Researcher: How does this minibinder sit on the flagellar protein FliT from Methylogaea oryzae?

Target: MRVAEESALSERVGRVLELSSRALALASGEESGQWEALAEVVAERQSAIESVFALPLVESDFPKVREMAESIRETDAEIFLLVKQKKQSIAQQSVALALGQLARSAYLASENDNL

Starting design: MSIKKLKEKQKEAKKVLKKLMKAVKKFKKSGGNPEIAEELLEILEEYLRIAEDWPEIFDDFLSDDDDDDDDD

Folding the sequences together gives this model.
Amino acid sequence: MRVAEESALSERVGRVLELSSRALALASGEESGQWEALAEVVAERQSAIESVFALPLVESDFPKVREMAESIRETDAEIFLLVKQKKQSIAQQSVALALGQLARSAYLASENDNL
Amino acid sequence: MSIKKLKEKQKEAKKVLKKLMKAVKKFKKSGGNPEIAEELLEILEEYLRIAEDWPEIFDDFLSDDDDDDDDD
Repeated sequence: MRVAEESALSERVGRVLELSSRALALASGEESGQWEALAEVVAERQSAIESVFALPLVESDFPKVREMAESIRETDAEIFLLVKQKKQSIAQQSVALALGQLARSAYLASENDNL
Repeated sequence: MSIKKLKEKQKEAKKVLKKLMKAVKKFKKSGGNPEIAEELLEILEEYLRIAEDWPEIFDDFLSDDDDDDDDD
């Protein structure tokens, strides 16, 4: 009887899915420290993924493992887009800051020329 | 052997996660420096690109296909 092993698989897969959902929620938010928390969650999820494959998997387990894999792909594609958007936002803020500093310096130089 | 591909992918992911955790520590120490935030997010993207391969790696592992090389 494999009931105990099926329970362990369901628990470990459930942990992976929970961590994936938490990672997406963090990526979607704008909280301070969200990227720190996200990094910790994906590291924990990686350990949870390894724990699934540490079980002696048989064919009756395969549908659940495939469902897990598809959920990871779907979730991580959304997180990837959000991460990419955040990187672009940070880069745009840096450019805007630099342009504002250049404009301020040019203005100040123009004022000094009145002498 | 598909288990070899699985283990190699897991090692690759763990290596990138070590880089990520180091970047998290650096970002936290800096008080949220945006340049370090970009570094952190680049490493996170690297990890997520590895994760895109999981469905294929899992399918290869689960298929139990041992047709390694007909020419050998």

Modeller: Every structure and outcome here is a computed prediction, not a measurement. The binder lays two helices against a helical face of FliT. On the first, L17, L20 and M21 cover the area around target A39 and A43, and K14 forms a salt bridge with target E50. On the second, L40, L41 and L44 gather around target W35, Y47 hydrogen-bonds to target R45 and Q46, and L48 meets target I79 and F80. Further along, binder F58 and F61 lie against target F53, and binder L62 against target F62. This design is our initial reference.

Researcher: What does D66E do in the binder's acidic tail?

Modeller: Predicted binding is unchanged. The aspartate has no lasting contact with FliT, and the longer glutamate comes near the like charge of target E59 at no evident cost. The reference stays.

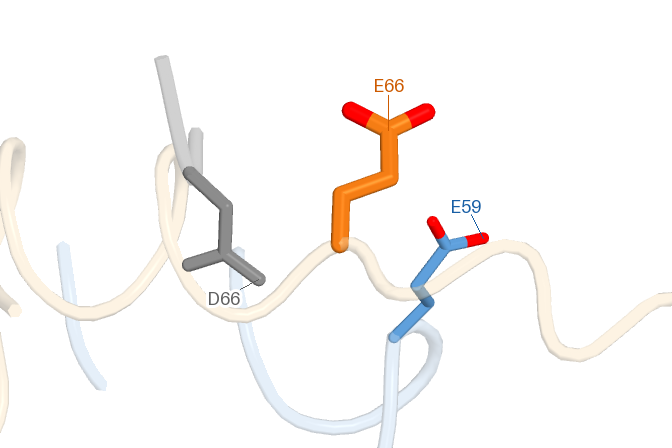
Binder edit D66E near target E59, with the old side chain gray, the new one orange and target residues blue. In every panel, a dashed line is a polar contact in that particular model; the description keeps to bonds found in a majority of the models.

Researcher: And E38M+E42D+A51Q, in the second helix?

Modeller: This step is predicted to be advantageous and becomes the reference. Binder M38 keeps the glutamate's contact with target I90 and adds K87, while binder D42 turns a simple contact with K87 into a salt bridge. Q51 reaches target I72 and D76, where alanine only grazed the surface. Binder W54 also settles against target I49, F53 and A69, though F58 and L62 lose some contacts. Better filling and charge pairing may both help, but the credit cannot be divided.

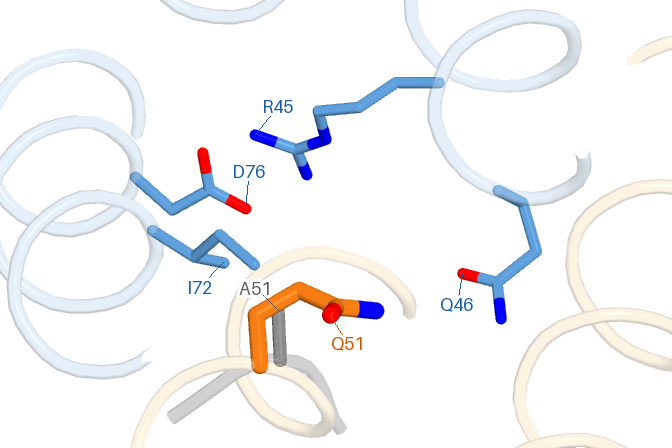
A51Q with target R45, Q46, I72 and D76.

Researcher: What about P55M, further along that helix?

Modeller: Predicted binding is weaker, so the proline stays. It rests against target A69, E70 and R73. Methionine touches A69 and I72 and makes a backbone hydrogen bond to R73, but binder E56 loses its salt bridge to R73, and Q51 leaves target D76. Proline's rigid ring may help position these neighbours.

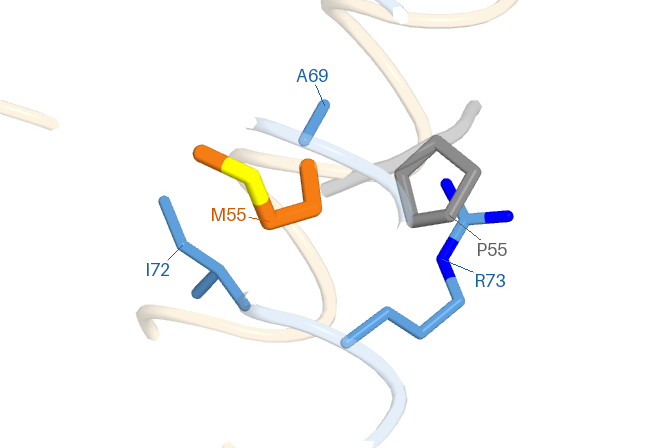
P55M with target A69, I72 and R73.

Researcher: How does M38E+R49E+P55A compare?

Modeller: It is expected to reduce affinity and is dropped. Binder E38 lets go of target K87 and I90, E49 touches target F80 as the arginine did, and A55 retains only target R73. Binder E52 gains a salt bridge to R73, but L6 and Q10 lose their target contacts. Removing the proline again is a plausible cause, though not an isolated one.

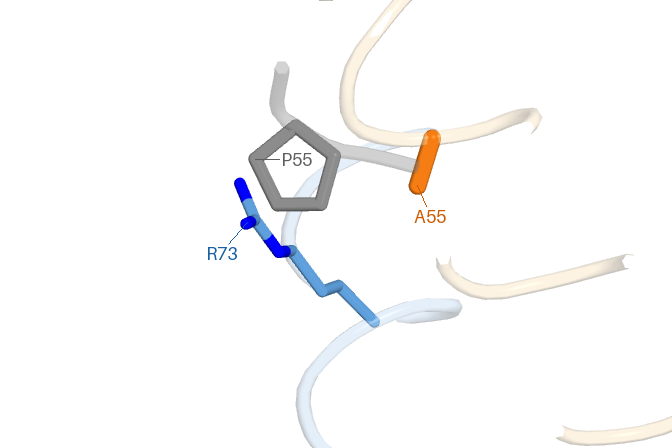
P55A beside target R73.

Researcher: What does D66E do on the present reference?

Modeller: It is predicted to be tolerated, with no gain, and is not kept. Neither acid holds on to the target, so side-chain length seems to matter little at this tail position.

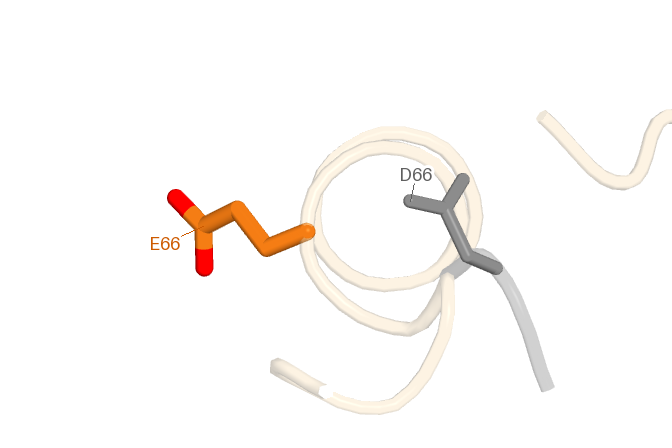
D66E, with no target residue near enough to be drawn.

Researcher: And M21K+D42T, one edit in each helix?

Modeller: Predicted binding is essentially unchanged, and the reference stands. Binder K21 gives up the methionine's contact with target A39. T42 replaces the salt bridge to target K87 with a hydrogen bond, and binder M38 picks up target A91. A neutral polar partner for K87 appears sufficient in this combination.

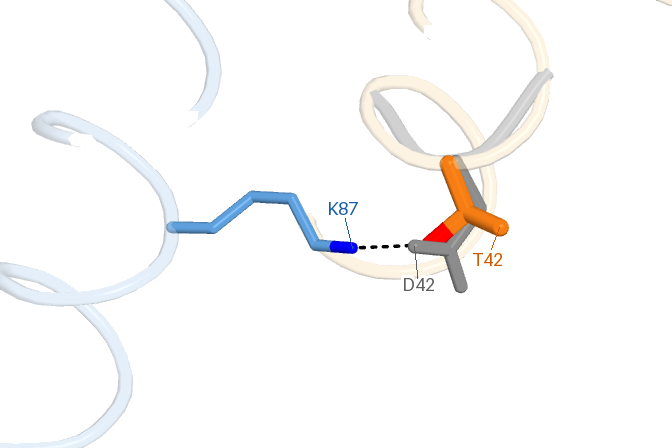
D42T beside target K87.

Researcher: What happens when two phenylalanines go, in F27L+F58M?

Modeller: Predicted binding is improved, making this the new reference. Binder L27 reaches target E36, where phenylalanine had no stable contact, and neighbouring K28 gains a salt bridge with target E40. Binder F58 touched target F53, F62, V65 and R66; M58 keeps F53 and adds A69, while binder L62 takes up V65 and R66. The flexible methionine may let this patch fit together better, but either edit could supply the gain.

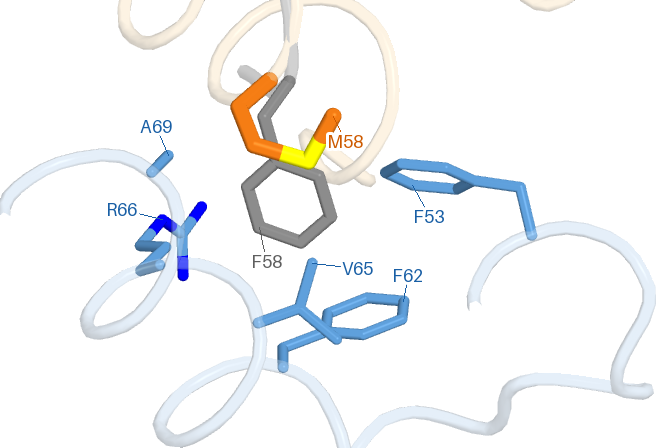
F58M with target F53, F62, V65, R66 and A69.

Researcher: Does L48V matter, in the middle of the second helix?

Modeller: It is predicted to be tolerated, without displacing the reference. Valine meets target D76, I79 and F80 just as leucine does, with some contacts shifting elsewhere. A shorter hydrophobic side chain seems enough to cover this spot.

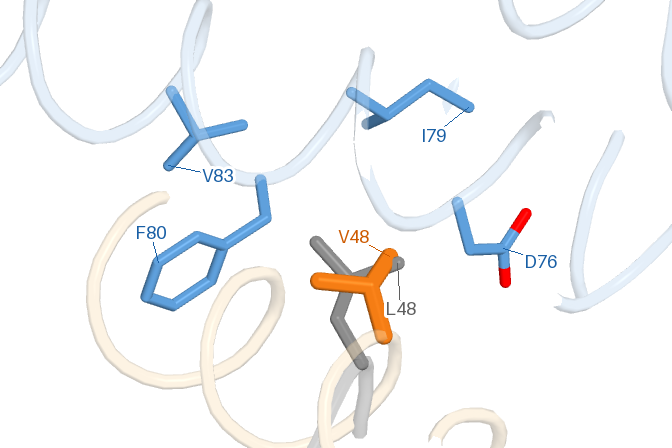
L48V with target D76, I79, F80 and V83.

Researcher: What about M38E alone?

Modeller: Predicted binding is about the same, and M38 stays. The methionine lies against target K87, I90 and A91, whereas glutamate only brushes I90. Those contacts seem to contribute little, which suggests that the other edits mattered more in the earlier combinations involving this position.

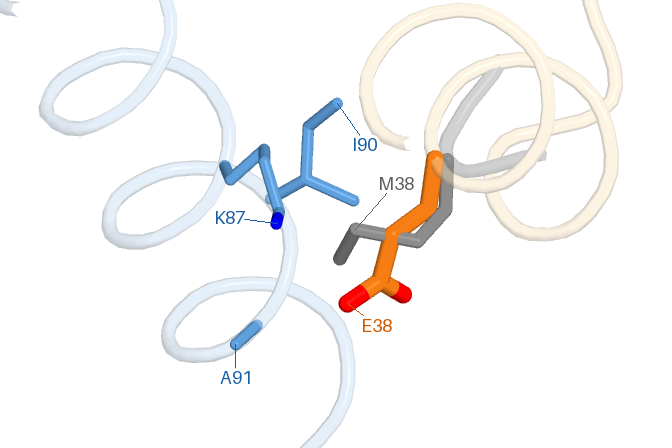
M38E with target K87, I90 and A91.

Researcher: And L62G, at the end of the second helix?

Modeller: This is predicted to be severely damaging and is discarded. The leucine nestles against target F62, V65 and R66, and glycine holds none of them. Binder M58 and F61 also come away from target F53. Removing the side chain and freeing the backbone probably loosens the whole hydrophobic cluster.

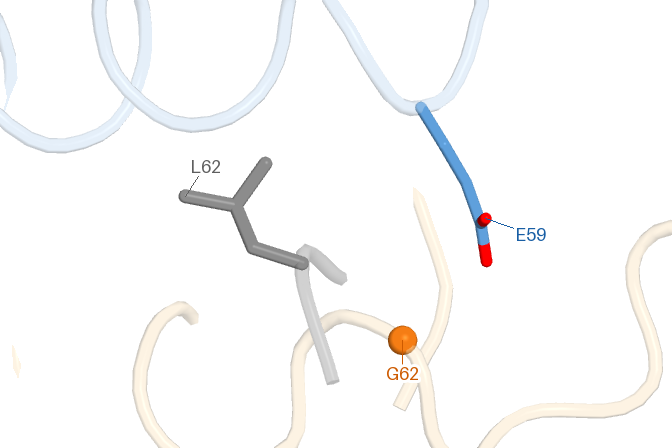
L62G with target E59.

Researcher: How does L20H fare in the first helix?

Modeller: Predicted binding is reduced, so leucine remains. Histidine still touches target A39, but binder L27 loses target E36, K28 loses its salt bridge to target E40, and L44 loses target L38. A polar ring may fit this small nonpolar surface poorly and disturb the nearby packing.

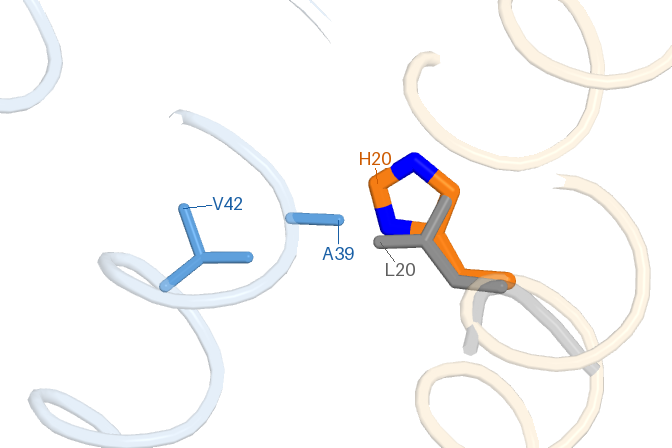
L20H with target A39 and V42.

Researcher: What comes of R49A+D59L+D64N?

Modeller: The step is expected to reduce affinity and is not carried forward. Binder A49 loses the arginine's faint contact with target F80, and tail position 64 engages nothing before or after. L59 still touches target R66 but cannot form the aspartate's salt bridge. That lost charge pair is the likeliest explanation, although the edits come together.

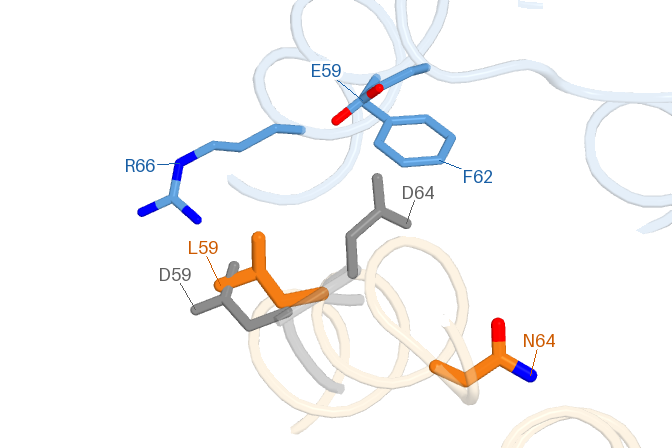
D59L and D64N with target E59, F62 and R66.

Researcher: And the small edit E52D, in the second helix?

Modeller: It is expected to enhance affinity and becomes the reference. The glutamate has no steady partner, and the aspartate only skims target R73. Around it, binder Q51 gains target I72, W54 gains target A69 and M58 gains target R66, while Q10 and L62 lose some contact. The benefit may be indirect, since the aspartate's own contact hardly explains it.

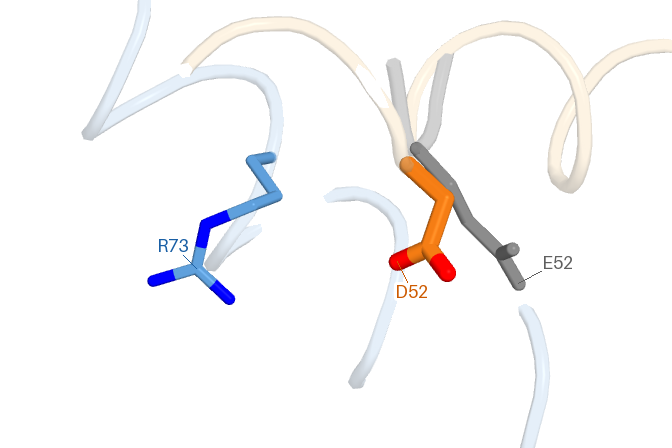
E52D beside target R73.

Researcher: What does M58I do?

Modeller: Predicted binding is weaker, and methionine is retained. Isoleucine keeps target F53 and A69 but loses R66. Despite gains elsewhere, binder Q51, W54 and F61 part from target I72, A69 and L57 respectively. Branching next to the backbone may suit this site less well than a long, flexible chain.

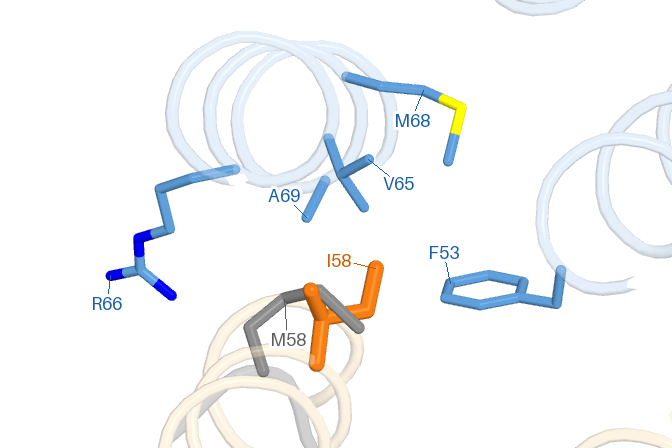
M58I with target F53, V65, R66, M68 and A69.

Researcher: And with a tail edit added, as M58I+D65V?

Modeller: That is also predicted to be damaging, so the reference holds. Binder V65 finds target F62, where the aspartate was unengaged. However, I58 again misses target R66, binder W54 leaves target F53, and Y47 loses its hydrogen bond to target R45. The new tail contact does not appear to offset the isoleucine.

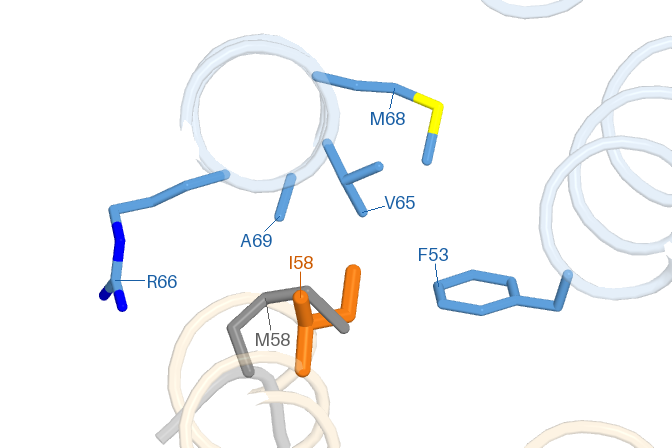
M58I in the M58I+D65V design, with target F53, V65, R66, M68 and A69.

Researcher: What about M38E+Y47L?

Modeller: Predicted binding is far weaker, and the step is set aside. The binder adopts a different pose, with E38 away from target K87 and I90. Binder Y47 rests on target V42 and hydrogen-bonds to R45, whereas L47 ends up by target A69 and I72. Since M38E alone is tolerated on an earlier reference, Y47L is the likelier cause. The tyrosine's ring and hydroxyl may together fix the binder's position.

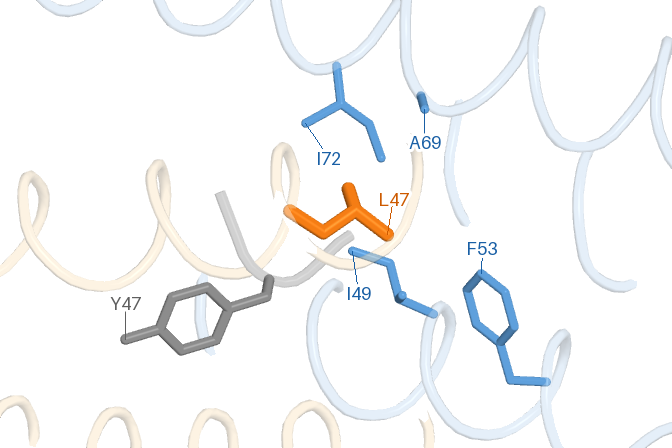
Y47L with target I49, F53, A69 and I72.

Researcher: How does L62I compare?

Modeller: It is predicted to be tolerated, and the reference keeps its leucine. Isoleucine preserves the contacts with target F62 and R66, and binder F61 also reaches target F62. Set beside the glycine result, this suggests that hydrophobic bulk matters here more than exact shape.

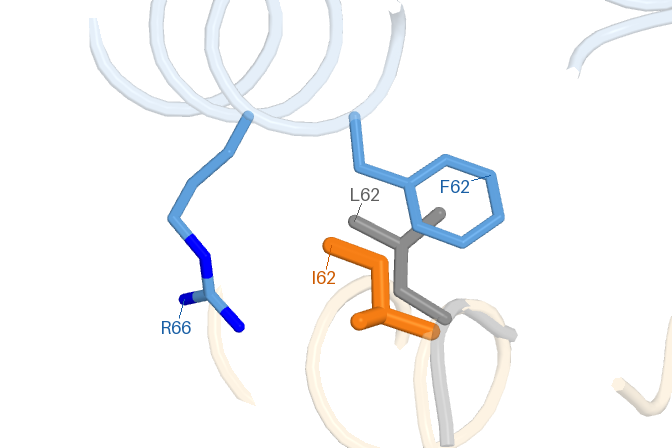
L62I with target F62 and R66.

Researcher: And D59Q+F61E?

Modeller: Predicted binding is sharply reduced, and neither edit is kept. Binder Q59 loses the salt bridge to target R66. The F61 ring lies against target F53 and L57, while E61 leaves both and only grazes target F62. Putting a charge in place of that ring is probably costly, but the lost salt bridge may share the blame.

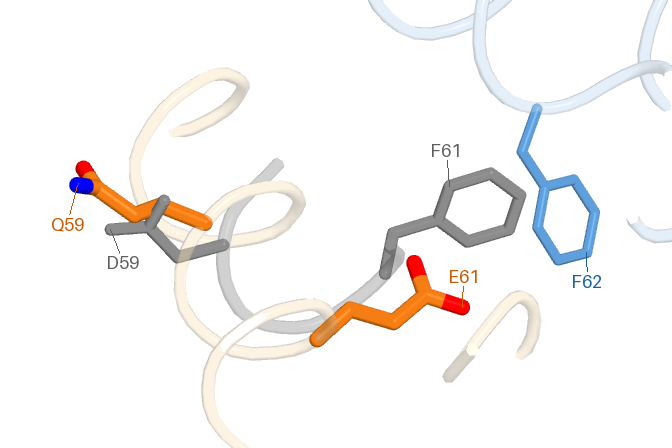
F61E and D59Q with target F62.

Researcher: Which design comes out best overall?

Modeller: The reference carrying F27L+E38M+E42D+A51Q+E52D+F58M. Its predicted binding is far stronger than that of the starting design, and its interface is modelled with confidence.

Final design: MSIKKLKEKQKEAKKVLKKLMKAVKKLKKSGGNPEIAMELLDILEEYLRIQDDWPEIMDDFLSDDDDDDDDD

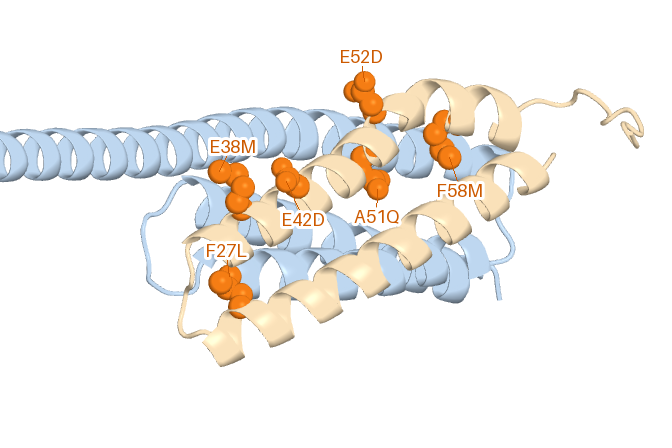
The final complex, with the target pale blue, the binder pale orange and side chains that differ from the start as orange spheres.

Researcher: So what does this target want from a binder?

Modeller: The predictions favor a hydrophobic cluster over target F53, F62 and A69, made by binder W54, M58, F61 and L62. Position 58 does better with methionine than isoleucine, position 61 appears to want its aromatic ring, and position 62 accepts leucine or isoleucine. In the middle, they favor tyrosine at binder 47, hydrogen-bonded to target R45, with leucine or valine at 48 and leucine at 20. The binder leucines around target W35 persist, though no step probes them.

Among the remaining positions, the predictions favor proline at 55, aspartate at 52 and probably an acid at 59 to pair with target R66. Q51, D42 and L27 belong to advantageous combinations, without individual proof. Binder positions 38 and 66 are permissive, as 21 and 42 appear to be.

The edits to avoid, on these predictions, are glycine at 62, histidine at 20, isoleucine at 58, replacing the proline at 55 and, judging from combined edits, leucine at 47 or an acid at 61.